# Fitting an antibody Fv to a PqqD family peptide chaperone

A phenylalanine on a β-strand, ringed by antibody side chains, marks this site on a bacterial PqqD family peptide chaperone of the HPr-rel-A system. All structures and binding effects described here are computed rather than measured.

Target sequence: MKINPNLAINDTGFAFDPMTGHSYTLNSVALEIVQRLKQGQTEEEIATGLADEFDADPVIILKDLLDFIEILRNYELLEHE

Starting Fv: VH: QVQLVQSGAEVKKPGSSVKVSCKASGGTISLFPISWVRQAPGQGLEWMGWIFPLFGITNYAQKFQGRVIITADESSNTAYMELNSLKSEDTAVYYCAKPQELITLGFRKKHATFSNIWGQGTMVTVSS VL: DIVLTQTPLSLPVSLGDQASISCRSSQSVVFPGGDTYLHWYLQKPGQSPKLLIYKVSNRFSGVPDRFSGSGSGTDFTLKISRVEAEDLGVYFCSQRARGGASTFGAGTKLELK

Predicted structure:
């Protein structure tokens, strides 16, 4: 899965979708997730990386990650499949 | 809190141009989109375009494409709307505005904030 | 472009009356997040528009509870349960759902009989 290629994103978490005119702010963890999605990482790769970073259970992180990805899908911030 | 203050009223001849300024205070103009909307006397609101200076992205309403130029100067914290080839039907109050919706997307949380931030308006009169 | 059609264009009232204003969109205003991006503004003479209701039914900060919004699909309504003198002015619906463009209804003038 990939981020919508039209989404403008900067390094501090500001994002803008010129197709809708909507602005977003991403917290640091959300920005990291979006950047890893842009790099082509899988959900499992991202969850493992975040679990290592947080010293947390990757199963719990994956669940929360899938919930966040669904939010991105609902805002059409993911590329259509 | 962000405030938007616009330049003063202008009287213009047909065929000339006008450049209206919109200065932000209480915030950094590059960090949010700025929209331009006009209202002819006794008429409704008409969206003209927006700029997001951080990304250098503009979008113009089709009606104004080719006549409107929207810019921002980060050093003066000011956005500008220039309308060229003025006609009498361009007589209107011109507003700048910050968008109504800002969506915060966080890991394990989400919320939206809405603002109602408009400049005071700039009357532009186009007459012979 | 999405066209918003307001009715009525003029609404004469007495103070204390209930008022109802309709806004119909030419296409869906649902997107993104599944929210419906239909908003209501009040503009008083010589002032910029002020946000009253965002996303169909949410009152903006400081807006009295006599204002309510409702609707679904393409049909939306603003109601004022008891009109006060400060409520007089022109009401606009607006949308910003797709294309980056905002569009506005033509306005409904709420005025004393």
């Amino acid at each position: 899965m990939k981020i919508n290629p039209n989404l403008a994103i900067n390094d501090t978490g500001f994002a803008f979708d010129p197709m809708t005119g909507h602005s977003y702010t991403l917290n640091s963890v959300a920005l990291e997730i979006v950047q890893r999605l842009k790099q082509g990482q899988t959900e499992e790769e991202i969850a493992t990386g975040l679990a290592d970073e947080f010293d947390a259970d990757p199963v719990i992180i994956l669940k929360d990650l899938l919930d966040f990805i669904e939010i991105l899908r609902n805002y059409e911030l993911l590329e259509h499949e | 809190q962000v405030q938007l203050v616009q330049s003063g009223a202008e009287v213009k001849k047909p065929g000339s141009s006008v450049k209206v300024s919109c200065k932000a205070s209480g915030g950094t103009i590059s960090l949010f989109p700025i929209s331009w909307v006009r209202q002819a006397p006794g008429q409704g609101l008409e969206w003209m375009g927006w700029i997001f200076p951080l990304f250098g992205i503009t979008n113009y309403a089709q009606k104004f494409q080719g006549r409107v130029i929207i810019t921002a100067d980060e050093s003066s914290n000011t956005a500008y709307m220039e309308l060229n080839s003025l006609k009498s039907e361009d007589t209107a109050v011109y507003y700048c505005a910050k968008p109504q919706e800002l969506i915060t997307l966080g890991f394990r949380k989400k919320h939206a904030t809405f603002s109602n931030i408009w400049g005071q308006g700039t009357m532009v009169t186009v007459s012979s | 472009d999405i066209v918003l059609t307001q009715t009525p264009l003029s609404l004469p009232v007495s103070l204390g009356d209930q008022a109802s204003i309709s806004c119909r969109s030419s296409q869906s205003v649902v997107f993104p997040g599944g929210d419906t991006y239909l908003h209501w503004y009040l503009q008083k003479p010589g002032q910029s528009p002020k946000l009253l209701i965002y996303k169909v039914s949410n009152r903006f900060s400081g807006v009295p509870d006599r204002f309510s919004g409702s609707g679904s699909g393409t049909d939306f309504t603003l109601k004022i349960s008891r009109v006060e003198a400060e409520d007089l002015g022109v009401y606009f619906c607006s949308q910003r759902a797709r294309g980056g463009a905002s569009t506005f209804g033509a306005g409904t003038k709420l005025e004393l009989k």

Numbering is sequential along each chain. Residues labelled VH or VL belong to the antibody, and all others to the target. Initially, VH CDR-H1 and CDR-H2 surround that phenylalanine, Phe16. CDR-H3 follows the Ser23–Thr25 strand toward the helices, while VL meets Met19–His22 and Asn74–Glu76.

## Step 1. VH 55 and VL 37

Leucine in place of VH Phe55, with methionine in place of VL Tyr37, likely makes a far looser binder than the starting design. VH Phe55 lies against Ala8–Asn10 and Phe14–Phe16, and VL Tyr37 against His22. The variant has no reliable pose. Flat rings may cover these surfaces better than aliphatic chains, but either mutation could be responsible.

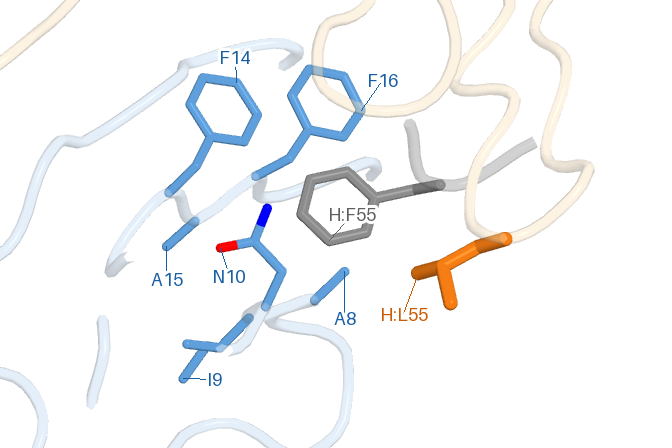
Leucine (orange) in place of VH Phe55 (gray), beside target residues Ala8–Asn10 and Phe14–Phe16 (blue). Each close-up shows one of several predicted models, with close polar atoms joined by dashes; the description keeps to bonds found in a majority of the models.

## Step 2. VH 50 and 55

The variant with methionine in place of VH Trp50 and isoleucine in place of VH Phe55 has much lower predicted affinity. VH Trp50 normally rests on Phe16 and Pro18, so two rings leave the Phe16 cluster together. No dependable complex emerges, plausibly because smaller side chains cannot fill that space.

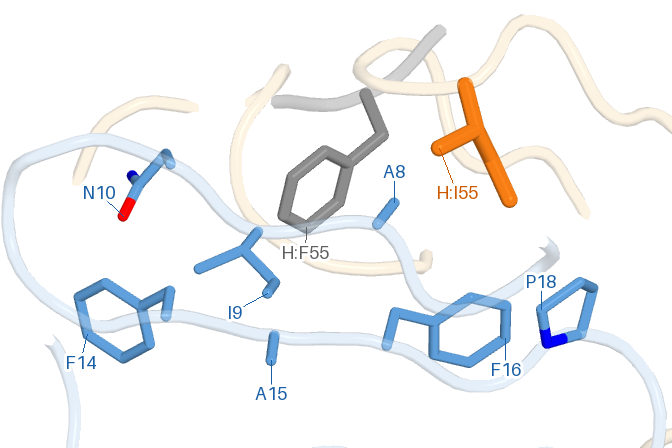
Isoleucine in place of VH Phe55, with Ala8–Asn10, Phe14–Phe16 and Pro18.

## Step 3. VH 103 and VL 35

Serine in place of VH Ile103, with histidine in place of VL Asp35, produces far weaker predicted binding. VH Ile103 contacts Tyr24 and Tyr75 and pairs its backbone with Thr25, whereas VL Asp35 only grazes Tyr75. The variant cannot be placed with confidence. Lost hydrophobic bulk is a reasonable suspect, though the serine is not tested alone.

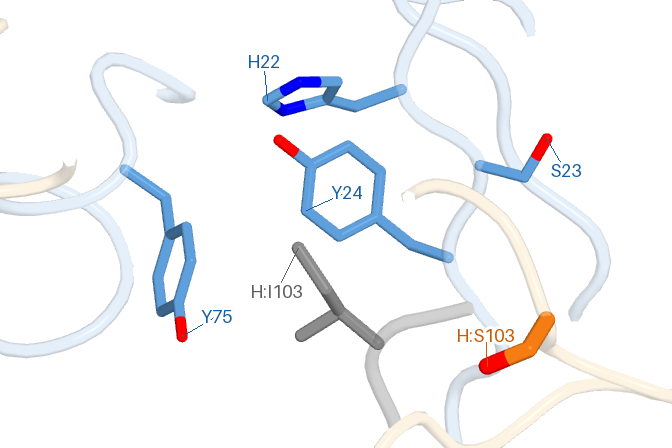
Serine in place of VH Ile103, overlaid on the earlier pose near His22–Tyr24 and Tyr75.

## Step 4. VH 52

Relative to the best design so far, arginine in place of VH Phe52 makes a much poorer predicted binder. The original ring meets Phe16, while the mutant finds no convincing pose. A flexible, charged side chain is probably costly within this nonpolar cluster.

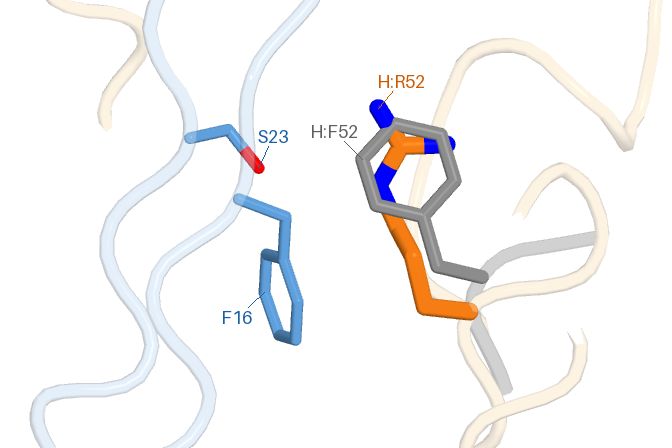
Arginine in place of VH Phe52, near Phe16 and Ser23.

## Step 5. VH 110 and VL 33

With valine in place of VH Lys110 and leucine in place of VL Gly33, the complex is predicted to form far more readily. The lysine touches Tyr75, whereas the valine meets Ile71. The glycine offers a backbone hydrogen bond to Asn74, whereas the leucine packs against Asn74 and Tyr75. Nearby, VL Arg96 gains a hydrogen bond to His22, though VH Phe107 loses one to Asn27.

Better nonpolar coverage of this helix end may explain the gain, which cannot be divided between the mutations. Both are carried forward.

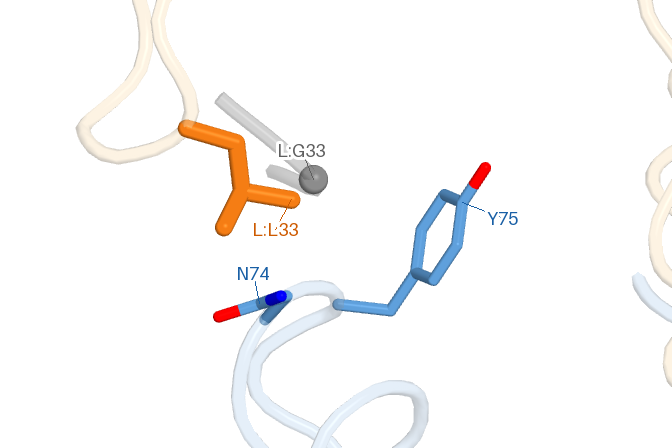
Leucine in place of VL Gly33, beside Asn74 and Tyr75.

## Step 6. VH 54 and VL 96

Isoleucine in place of VH Leu54, with tyrosine in place of VL Arg96, likely loosens binding greatly. The leucine contacts Asn10 and Phe14, but isoleucine, which branches nearer the backbone, merely brushes Asn10. The tyrosine keeps the arginine's hydrogen bond to the Gly21 backbone but loses the one to His22. Either loss could matter.

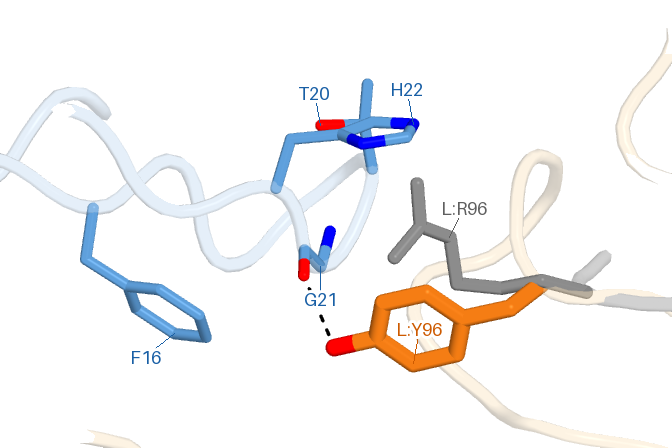
Tyrosine in place of VL Arg96, with Phe16 and Thr20–His22.

## Step 7. VH 33 and 57

The variant with glutamine in place of VH Pro33 and valine in place of VH Ile57 has lower predicted affinity. Glutamine still meets Phe16. Valine skims only Phe16, where isoleucine also skims Ala8 and Pro18, and the VL Arg96 bond to His22 disappears. Added polarity or reduced bulk around Phe16 may contribute.

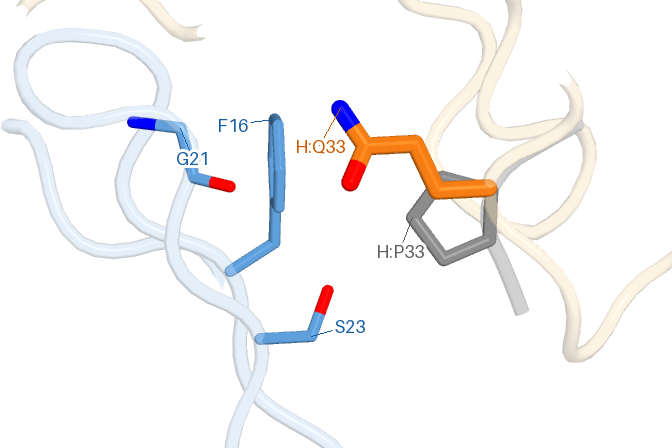
Glutamine in place of VH Pro33, near Phe16, Gly21 and Ser23.

## Step 8. VL 31

Tryptophan in place of VL Phe31 leaves predicted binding essentially unaltered. Both rings lie against Thr20 and His22, so the larger one apparently fits without finding anything more to grip. The phenylalanine stays.

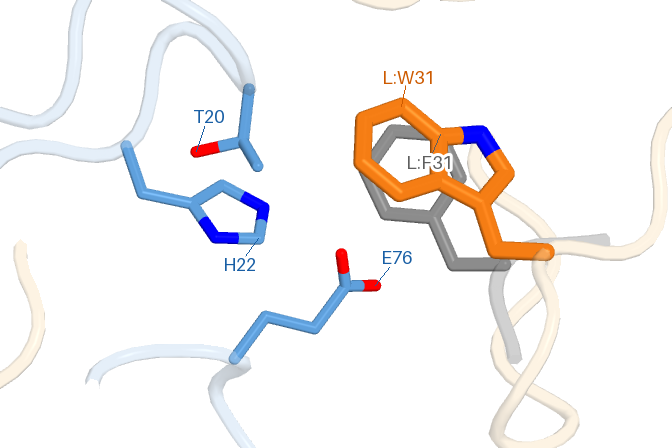
Tryptophan in place of VL Phe31, with Thr20, His22 and Glu76.

## Step 9. VH 55 and 108

Aspartate in place of VH Phe55, with leucine in place of VH Arg108, makes a far poorer predicted binder. The first puts a charge on a largely nonpolar patch, and the second removes the salt bridge to Asp64. Either could account for the lack of a credible pose.

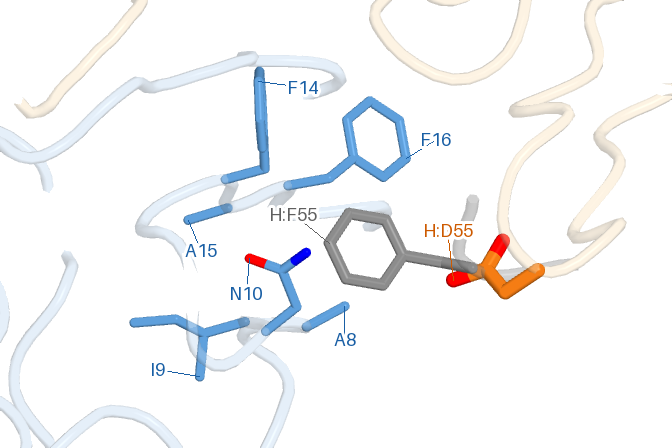
Aspartate in place of VH Phe55, overlaid on the earlier pose beside Ala8–Asn10 and Phe14–Phe16.

## Step 10. VH 52

With tyrosine in place of VH Phe52, the complex is expected to form more readily, and the mutation is kept. Unlike arginine in step 4, tyrosine preserves the ring against Phe16. Its hydroxyl shows no hydrogen bond to the target, although VL Arg96 gains one to the Thr20 backbone. The local contacts do not explain the improvement.

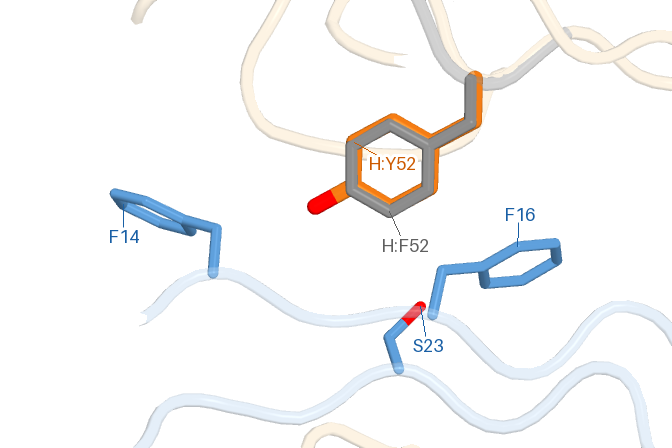
Tyrosine in place of VH Phe52, with Phe14, Phe16 and Ser23.

## Step 11. VH 50 and 107

Serine in place of VH Trp50, with glycine in place of VH Phe107, likely makes a much looser binder. VH Trp50 covers Phe16, and VH Phe107 nestles among the helical residues Val29, Ile33, Asp64, Leu65 and Phe68. No trustworthy pose remains, perhaps because two separate hydrophobic anchors go at once.

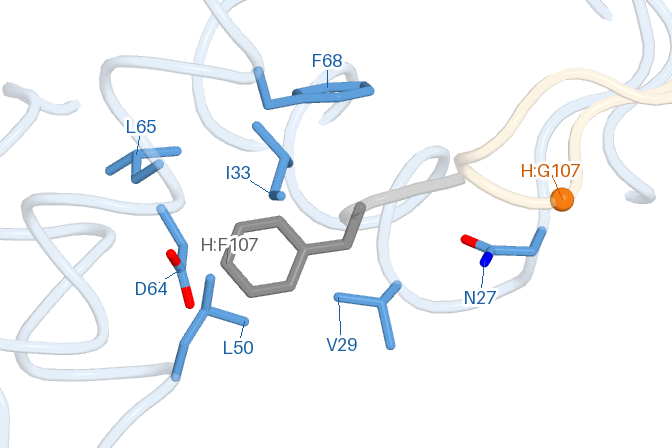
Glycine in place of VH Phe107, overlaid on the earlier pose near Val29, Ile33, Asp64, Leu65 and Phe68.

## Step 12. VH 33

The variant with leucine in place of VH Pro33 has about the same predicted affinity as the best design so far. Both side chains are nonpolar and meet Phe16, which may make them interchangeable here. The design is left unchanged.

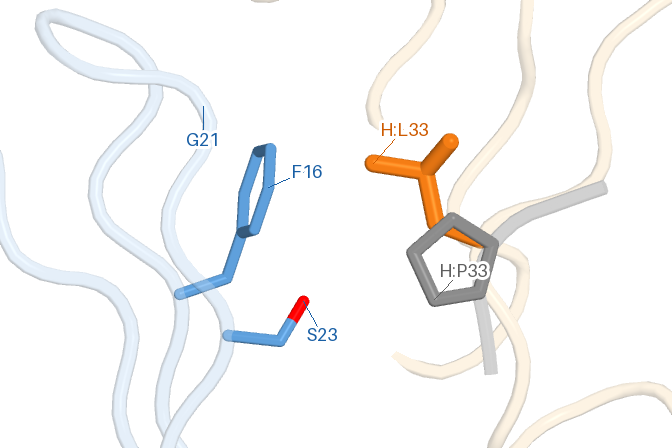
Leucine in place of VH Pro33, near Phe16, Gly21 and Ser23.

## Step 13. VH 33 and 102

Leucine in place of VH Pro33, now with histidine in place of VH Leu102, produces tighter predicted binding. VH Leu33 again meets Phe16. The histidine retains its predecessor's packing along Ser23–Thr25 and adds hydrogen bonds to Ser23, its backbone and Thr25. Some contacts are lost, including the VH Thr104 bond to Thr25.

Because VH Leu33 alone makes little difference, the histidine probably supplies the gain, its polar ring suiting this hydroxyl-bearing strand. Both mutations are carried forward.

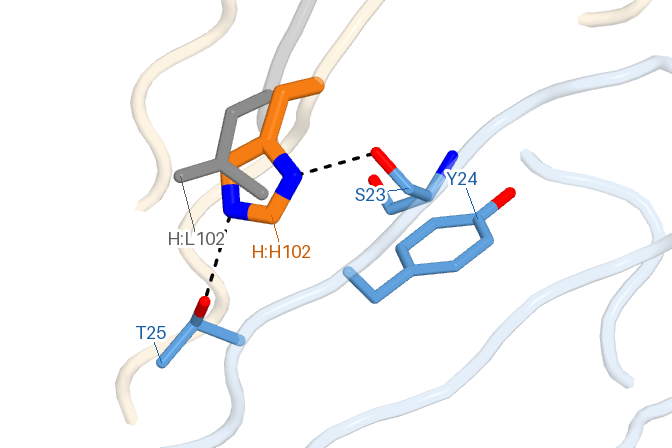
Histidine in place of VH Leu102, along Ser23–Thr25.

## Step 14. VL 32

Relative to the best design so far, asparagine in place of VL Pro32 makes a far poorer predicted binder. Proline touches Thr20, His22, Tyr75 and Glu76, while asparagine keeps only Tyr75. VH Gln100, VH Glu101 and VH His102 also lose hydrogen bonds to Ser23. The rigid proline may therefore help seat both chains.

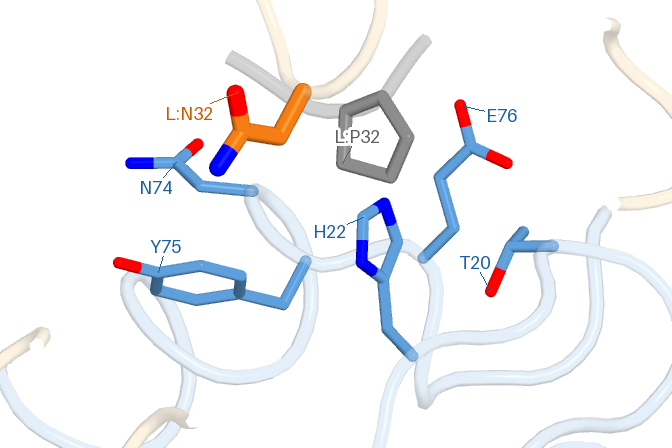
Asparagine in place of VL Pro32, with Thr20, His22 and Asn74–Glu76.

## Step 15. VH 104 and VL 96

With glycine in place of VH Thr104 and serine in place of VL Arg96, the complex is predicted to form far less readily. At this stage VH Thr104 scarcely reaches Thr25, and VL Arg96 only skirts Thr20 and Gly21, yet the variant has no reliable pose. Such light contacts do not explain the loss, which may instead reflect altered loop shape.

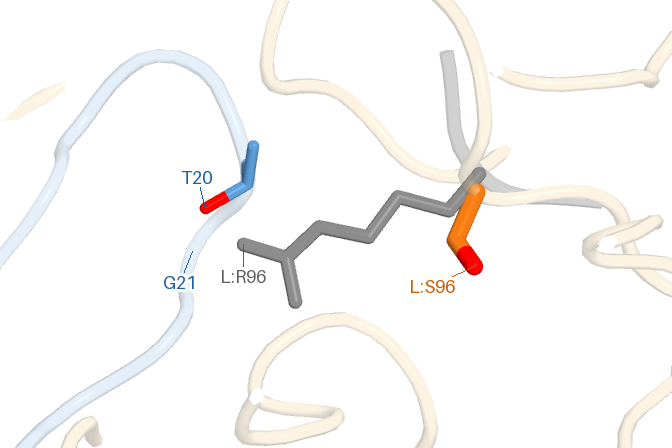
Serine in place of VL Arg96, overlaid on the earlier pose near Thr20 and Gly21.

## The resulting design

The best design overall comes from step 13 and carries VH Leu33, VH Tyr52, VH His102, VH Val110 and VL Leu33. It has a confidently modelled interface and is predicted to bind far better than the starting Fv.

Final sequence: VH: QVQLVQSGAEVKKPGSSVKVSCKASGGTISLFLISWVRQAPGQGLEWMGWIYPLFGITNYAQKFQGRVIITADESSNTAYMELNSLKSEDTAVYYCAKPQEHITLGFRKVHATFSNIWGQGTMVTVSS VL: DIVLTQTPLSLPVSLGDQASISCRSSQSVVFPLGDTYLHWYLQKPGQSPKLLIYKVSNRFSGVPDRFSGSGSGTDFTLKISRVEAEDLGVYFCSQRARGGASTFGAGTKLELK

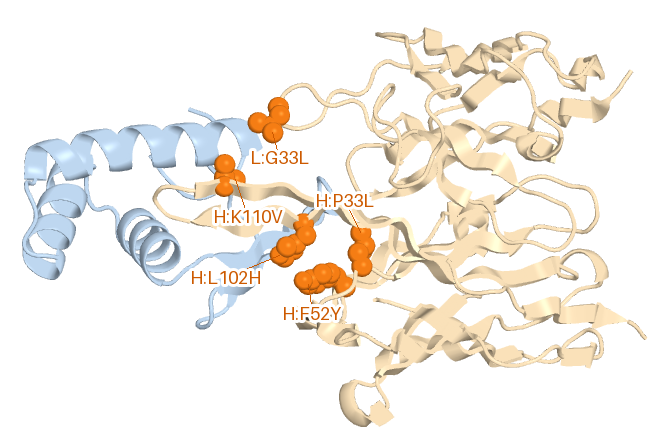
The whole final complex, with the target pale blue, the Fv pale orange and side chains that differ from the start as orange spheres.

## What this target wants

Around Phe16, the predictions favor an aromatic cluster of VH Trp50, VH Tyr52 and VH Phe55, with proline or leucine at VH 33. Along Ser23–Thr25, they favor hydrogen bonding from VH His102 beside the hydrophobic VH Ile103, whose backbone pairs with the strand.

On the helices, the preferred design places VH Phe107 in a hydrophobic hollow and pairs VH Arg108 with Asp64. Near Ile71, Asn74 and Tyr75, it uses the aliphatic pair VH Val110 and VL Leu33, next to the rigid VL Pro32. Either phenylalanine or tryptophan serves at VL 31.

The clearest mutations to avoid are arginine at VH 52 and asparagine at VL 32, each predicted to be damaging alone. On the less certain evidence of paired mutations, the predictions also discourage removing the rings at VH 50, 55 and 107, shrinking VH Ile103 or replacing VL Arg96.